Q: An exposed helical tyrosine, near an arginine, marks this site on a Muldoonvirus glutaredoxin. The binder is an antibody Fv, with heavy (HC) and light (LC) chains numbered sequentially.

Target: MIKVYGLPKRVENCYACKRTRQVLDALGVEYKYHEIYEMAGVISWKPGMRAVMQEARAVHGHSSVPLVYSGDTYVGGLRKLLEHLESLGYDTDI

Starting binder: VH: QVQLVQSGAEVKKPGASVKVSCKASGYTGRYSFISWVRQAPGQGLEWMGWIGLADGDTNYAQKLQGRVTMTTDTSTSTAYMELRSLRSDDTAVYYCARSADPIKLSRILWGRGTLVTVSS VL: DIQMTQSPSSVSASVGDRVTITCRASQGIDDDLAWYQQKPGKAPKLLIYAASRLKSGVPSRFSGSGSGTDFTLTISSLQPEDFATYYCQQYYDFKFTFGGGTKVEIK

Modelled complex:
């Protein structure tokens, strides 16, 4: 199960977040998309998401979105996801 | 076998606009990207931007923001680059390049280029 | 924006020489770096992507190394067909920023 942590879907200016979903959808790869912020007048962390991002920074040096895991295994961002999918036999030339 | 076929050479006056086309022959990649890169005579390569063929999403070089528009026609597998308010220093060969993603370059394919000359 | 500083701007070399070209990014770009070869009147040809991965069909005398900010293209034994201009290009921020180029000329 691929897990993706990223900006709220309504945020149009995160190319990497949008492309990650587009690629996973196009390849038919099952995933869950976790929005890290809630946008109700102000931007605030969704419950648990600050801890997820802080751990990724502390353990993997990963400070950006999207943040991708395969199960509990750290993958990385968009480029590392594409490499991971290719290693599993997917053709990411969609 | 996929090829990128670009429109022919153009001669323009300062202040005009130019629209260059890039057609993918025998390829229907829905989620591909077309990047535009130009090269003035005797100069290096300058990235202009890219457009995603599936959704028309664009990313333009800051220097060209406001002067460039990139569009697609997915029914004909053709991308377009329009540059407005032309100046003599816009004289260059304009290349299109297709990739699966802006960050996935292993199968990148280049067009042959389109010479655009801007002279008074 | 990320800037790419490529050096030297030109190098004179003989067939058989080892040629080293460097590229420095203004910020960390991980290994999101490509190297291209271009001959007069032709489109650029991709040699290396992901800093060190050789594109299929490119001779093994070409190699790339580096990560972060400092990158190197090496031609281990220069051949007559290698006289060309070489460009680095970053794609970390989903933009294609090219270095200024290095012209490799026969001495």
């Amino acid at each position: 199960m691929i897990k993706v942590y990223g900006l709220p879907k309504r945020v149009e200016n995160c190319y990497a977040c949008k492309r990650t979903r587009q690629v996973l959808d196009a390849l038919g790869v099952e995933y869950k998309y976790h929005e890290i912020y809630e946008m109700a007048g102000v931007i605030s962390w969704k419950p648990g998401m600050r801890a997820v991002m802080q751990e990724a920074r502390a353990v993997h040096g990963h400070s950006s979105v999207p943040l991708v895991y395969s199960g509990d295994t750290y993958v990385g961002g968009l480029r590392k996801l594409l490499e991971h999918l290719e290693s599993l036999g997917y053709d990411t030339d969609i | 076998q996929v090829q990128l076929v670009q429109s022919g050479a153009e001669v323009k006056k300062p202040g005009a606009s130019v629209k260059v086309s890039c057609k993918a022959s025998g390829y229907t990649g829905r989620y591909s990207f077309i990047s535009w890169v130009r090269q003035a005579p005797g100069q290096g390569l300058e990235w202009m931007g890219w457009i995603g063929l599936a959704d028309g999403d664009t990313n333009y070089a800051q220097k060209l923001q406001g002067r460039v528009t990139m569009t697609t026609d997915t029914s004909t597998s053709t991308a377009y680059m329009e540059l407005r308010s032309l100046r003599s220093d816009d004289t260059a060969v304009y290349y299109c390049a297709r990739s699966a993603d802006p960050i996935k370059l292993s199968r990148i394919l280049w067009g042959r280029g389109t010479l655009v000359t801007v002279s008074s | 924006d990320i800037q790419m500083t490529q050096s030297p701007s030109s190098v004179s070399a003989s067939v058989g020489d080892r040629v080293t070209i460097t590229c420095r990014a203004s910020q960390g770009i991980d290994d999101d770096l490509a190297w291209y070869q271009q001959k007069p009147g032709k489109a650029p040809k991709l040699l290396i992507y992901a800093a060190s991965r050789l594109k299929s069909g490119v001779p093994s005398r070409f190699s790339g190394s580096g990560s972060g900010t400092d990158f190197t293209l090496t031609i281990s034994s220069l051949q007559p067909e290698d006289f060309a201009t070489y460009y680095c290009q970053q794609y970390y921020d989903f933009k294609f920023t090219f270095g200024g180029g290095t012209k490799v000329e026969i001495k």

What are the answers based on?

A: Structures and outcomes alike are computed, with nothing measured in a lab. Each step is compared with the template, the best design so far.

Q: HC Asp101 hydrogen-bonds to target Tyr15, forms a salt bridge with Arg19 and touches Leu82. True or false: valine in its place would favor binding.

A: False; it is predicted to disfavor binding strongly. No reliable pose emerges, probably because valine can make neither polar interaction.

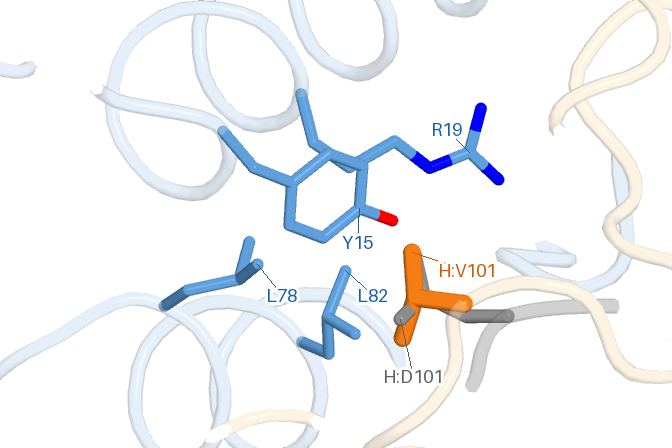
Valine in place of HC Asp101 near target Tyr15, Arg19 and Leu82, with the old side chain gray, the new orange and target residues blue. Throughout, dashed lines are the polar contacts of just the one model drawn; the discussion ignores those that don't recur across predictions.

Q: HC Phe33 packs against target Tyr15 and Arg19. Does the binder do better with valine there?

A: No, predicted binding is worse, and the pose is uncertain. Valine likely lacks the ring's reach.

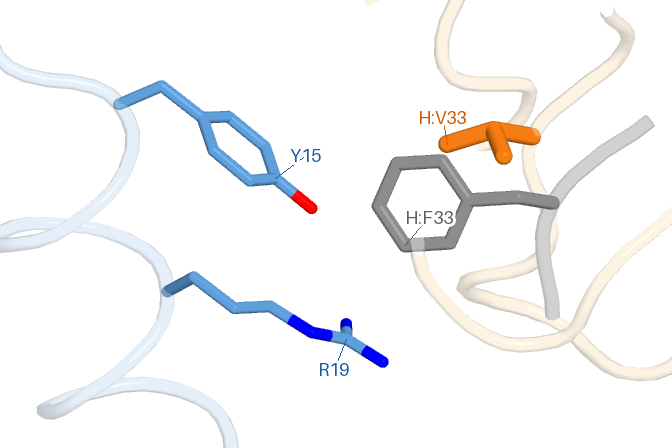
Valine in place of HC Phe33, with target Tyr15 and Arg19.

Q: LC Asp32 lies against target Arg79 in a salt bridge. What happens if we go with isoleucine?

A: Predicted binding improves, and this becomes the template. Isoleucine still touches Arg79, though HC Ile103 loses target Leu82. Arginine's nonpolar stem may suit it, with LC Asp31 already answering the charge.

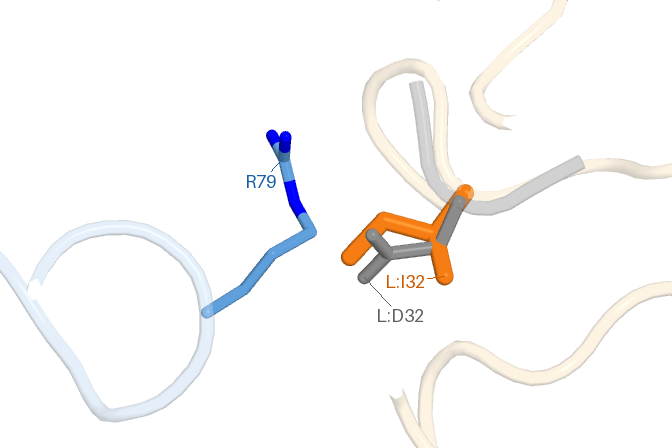
Isoleucine in place of LC Asp32, with target Arg79.

Q: LC Asp31 also pairs with target Arg79. Tighter or looser binding with tyrosine in its place?

A: Looser, as modelled. Tyrosine hydrogen-bonds to target Glu83 and contacts form elsewhere, but these apparently cannot make up for removing the remaining acid beside Arg79.

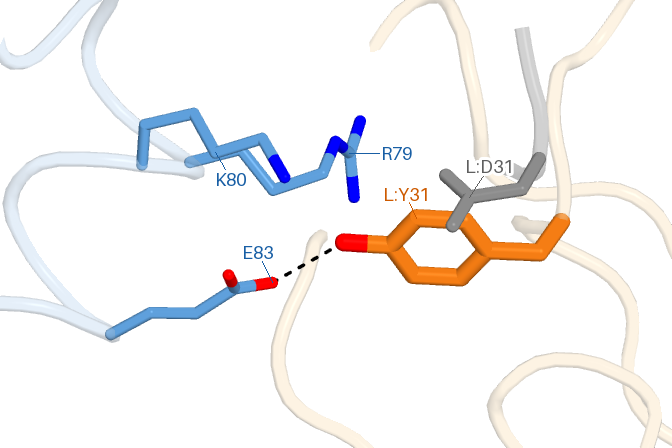
Tyrosine in place of LC Asp31, with target Arg79, Lys80 and Glu83.

Q: HC Arg98 forms a salt bridge with target Asp93. True or false: serine there would favor binding.

A: False; it is expected to disfavor binding. Serine makes no lasting contact. HC Lys104 pairs with Asp93 instead, but HC Arg107 loses target Asp91, suggesting that Arg98 helps organize the charges around this acidic tail.

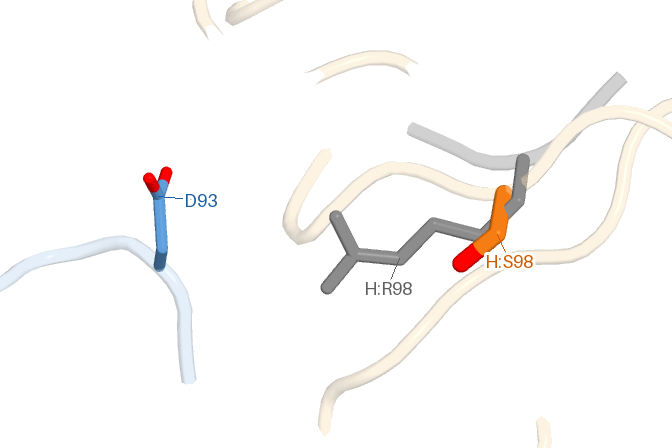
Serine in place of HC Arg98, with target Asp93.

Q: HC Tyr27 only grazes target Ile94. Is binding better with arginine there?

A: No, about the same in the prediction, so the template stays. Arginine finds no stable partner, and this peripheral position seems to contribute little.

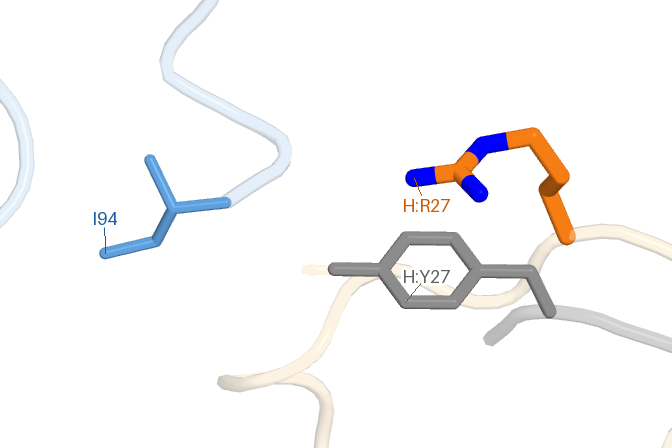
Arginine in place of HC Tyr27, with target Ile94.

Q: HC Trp50 rests against target Tyr15. What happens with valine in its place?

A: Predicted binding gets much weaker, with no dependable pose. Losing the broad indole ring probably removes a wall of the pocket around Tyr15.

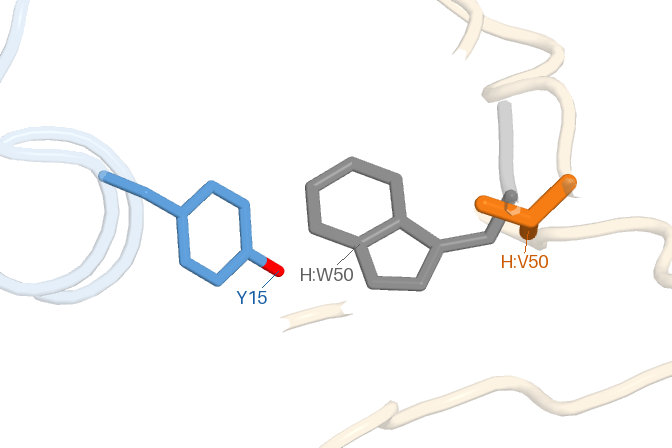
Valine in place of HC Trp50, with target Tyr15.

Q: Tighter or looser with isoleucine in place of HC Phe33, the ring against target Tyr15 and Arg19?

A: Much looser, by prediction. Isoleucine keeps no consistent contact, and HC Asp101 loses its hydrogen bond to Tyr15. Together with valine, this suggests that a flat ring matters more than hydrophobicity alone.

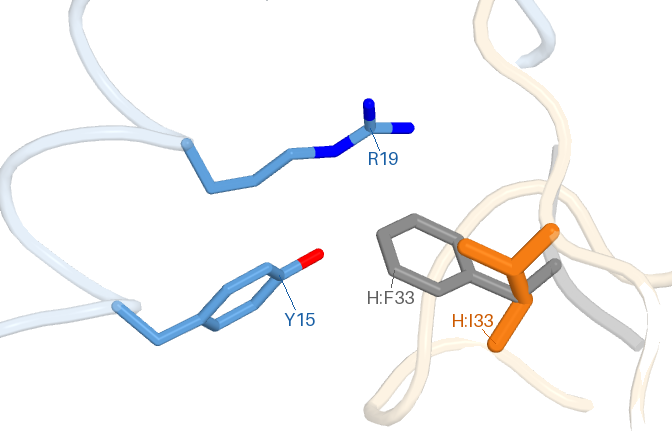
Isoleucine in place of HC Phe33, with target Tyr15 and Arg19.

Q: HC Tyr31 touches target Gln22, Ala26 and Ile94, while its backbone hydrogen-bonds to Arg19 and Ile94. True or false: glutamate there would favor binding.

A: False; predicted binding falls sharply and the pose is unresolved. A negative charge may sit badly on this partly nonpolar patch near the acidic tail.

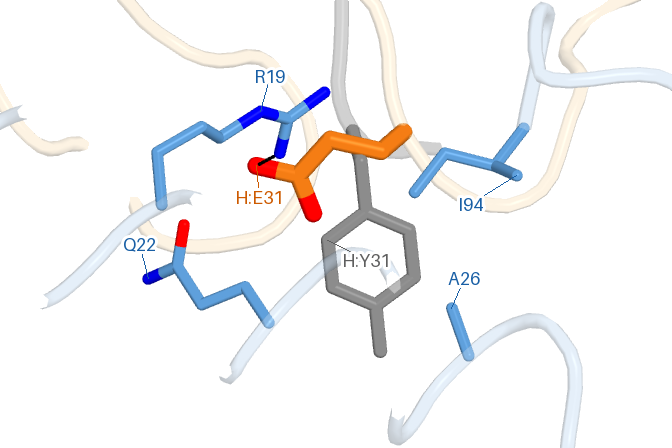
Glutamate in place of HC Tyr31, with target Arg19, Gln22, Ala26 and Ile94.

Q: HC Ile103 nestles against target Leu78 and Arg79. Is binding better with threonine in its place?

A: No, it is predicted to be far worse. Threonine merely brushes those residues and Leu82, and is probably too small and polar for this greasy surface.

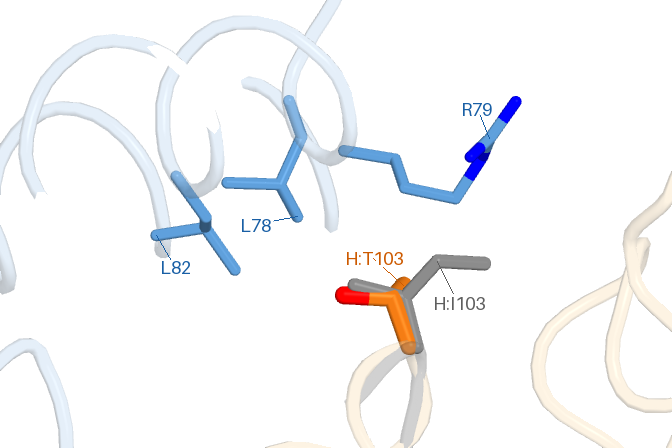
Threonine in place of HC Ile103, with target Leu78, Arg79 and Leu82.

Q: In the template, HC Lys104 pairs with target Glu86 and hydrogen-bonds to Thr92. What happens if we go with leucine?

A: Nothing really; predicted binding is roughly unchanged, and lysine stays. Leucine leans on target Leu82, which seems to offset the lost polar contacts.

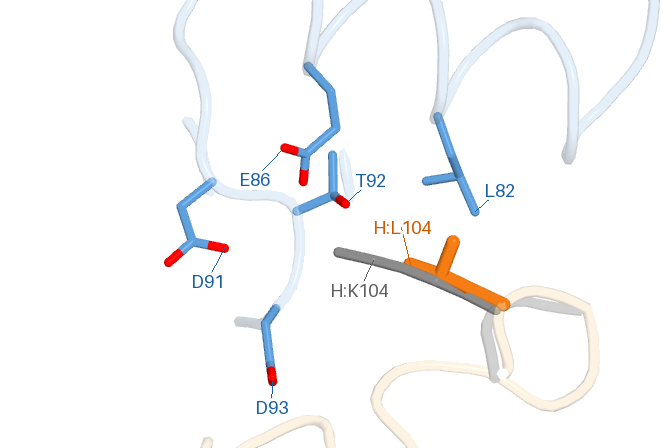
Leucine in place of HC Lys104, with target Leu82, Glu86 and Thr92.

Q: Tighter or looser with tryptophan in place of HC Lys104, the partner of target Glu86 and Thr92?

A: Tighter, as computed, and the substitution joins the template. Tryptophan spreads over target Arg79, Leu82, Glu83 and Glu86. Covering more of the helix likely explains its advantage over leucine.

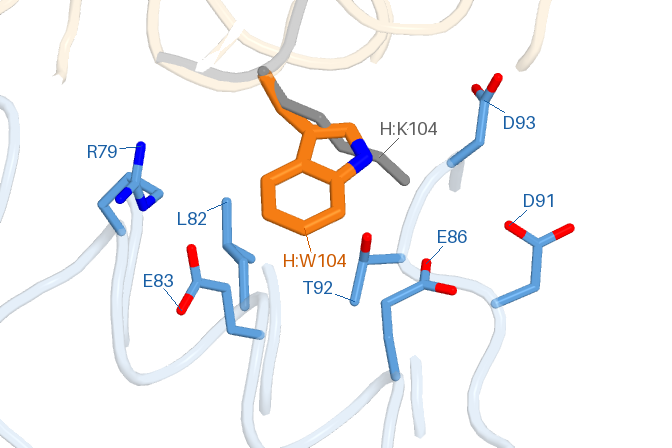
Tryptophan in place of HC Lys104, with target Arg79, Leu82, Glu83 and Glu86.

Q: HC Asp57 makes a salt bridge with target Lys18. True or false: glutamate there would favor binding.

A: False; it is predicted to disfavor binding strongly. The salt bridge survives, so the contacts don't explain the drop. The extra length may fit poorly.

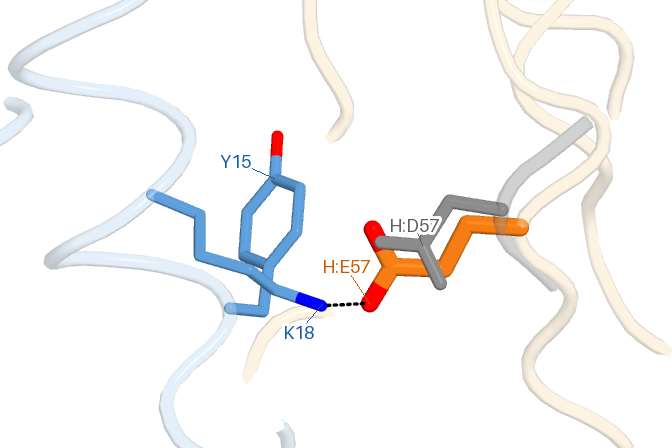
Glutamate in place of HC Asp57, with target Tyr15 and Lys18.

Q: HC Tyr31 still lies on target Gln22, Ala26 and Ile94, with backbone bonds to Arg19 and Ile94. Is binding better with histidine?

A: Yes, better in the prediction, and histidine enters the template. It gives up Gln22 and Ala26 but keeps the backbone bonds, packs against Ile94 and adds a hydrogen bond to that residue's backbone. HC Asp55 also bonds to Gln22. A compact ring that can donate a hydrogen bond plausibly offers what glutamate cannot.

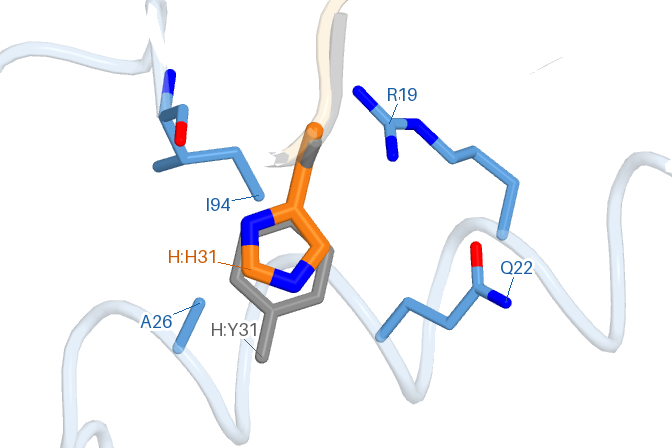
Histidine in place of HC Tyr31, with target Arg19, Gln22, Ala26 and Ile94.

Q: LC Ile32 now only skims target Arg79. What happens with tyrosine in its place?

A: Modelled binding gets much weaker. Tyrosine packs against Arg79 and HC Trp104 gains contacts, but HC Pro102 loses target Tyr15 and LC Phe94 loses target Leu78. The bulky ring may shift the binder away from the site's core.

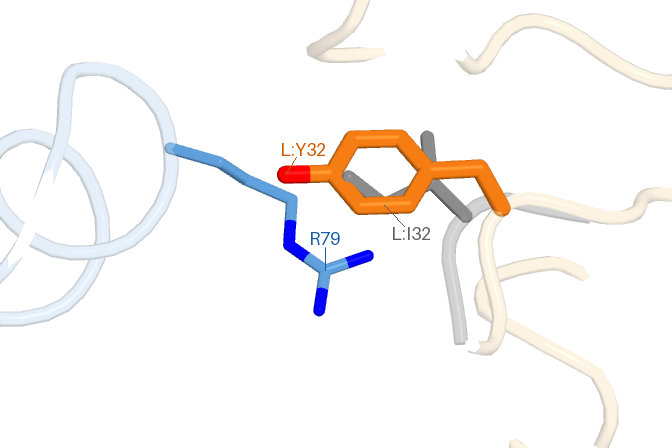
Tyrosine in place of LC Ile32, with target Arg79.

Q: HC Asp101 still bonds to target Tyr15 and pairs with Arg19. Tighter or looser with glutamine there?

A: Far looser, as predicted. Glutamine hydrogen-bonds to Arg19 and the backbone of target Thr92 and touches Leu82, but the salt bridge and the Tyr15 bond are gone. Like valine, it points to a need for a short, charged side chain.

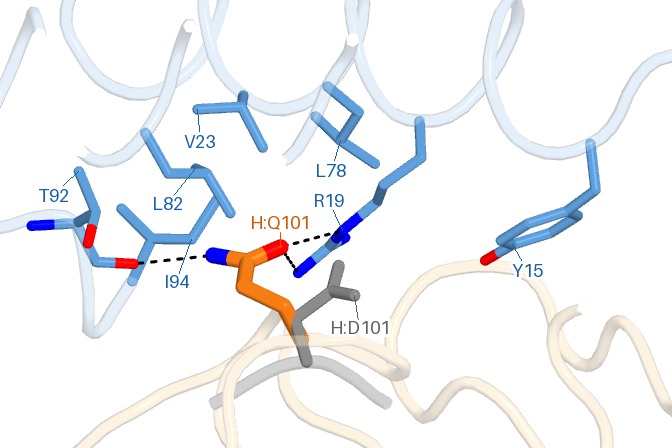
Glutamine in place of HC Asp101, with target Tyr15, Arg19, Leu82 and Thr92.

Q: Which design comes out best?

A: The one carrying LC Ile32, HC Trp104 and HC His31. It is predicted to bind far better than the start, with a confidently modelled interface.

Final binder: VH: QVQLVQSGAEVKKPGASVKVSCKASGYTGRHSFISWVRQAPGQGLEWMGWIGLADGDTNYAQKLQGRVTMTTDTSTSTAYMELRSLRSDDTAVYYCARSADPIWLSRILWGRGTLVTVSS VL: DIQMTQSPSSVSASVGDRVTITCRASQGIDDILAWYQQKPGKAPKLLIYAASRLKSGVPSRFSGSGSGTDFTLTISSLQPEDFATYYCQQYYDFKFTFGGGTKVEIK

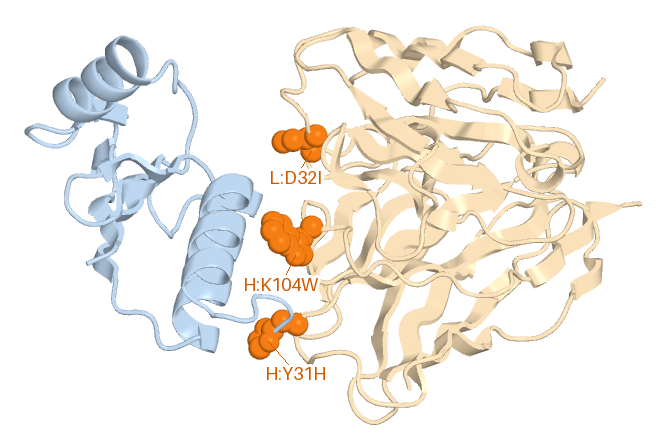
The whole final complex, with the target pale blue, the binder pale orange and side chains that differ from the start as orange spheres.

Q: What does this target want from a binder?

A: The predictions favor surrounding target Tyr15 and Arg19 with aromatic rings at HC Phe33 and Trp50 and a short acid at HC Asp101. They favor hydrophobic cover on the target helix bearing Leu78 and Leu82, from HC Ile103 and a broad HC Trp104.

Around that core, they favor HC Asp57 against target Lys18, LC Asp31 against target Arg79 and HC Arg98 against target Asp93. Histidine suits HC position 31 beside target Ile94, and a modest nonpolar side chain suits LC position 32.

They disfavor trading the core rings for small branched residues, removing the charge at HC Asp101, making HC Ile103 smaller and polar, lengthening HC Asp57, putting an acid at HC position 31 or putting a bulky ring at LC position 32.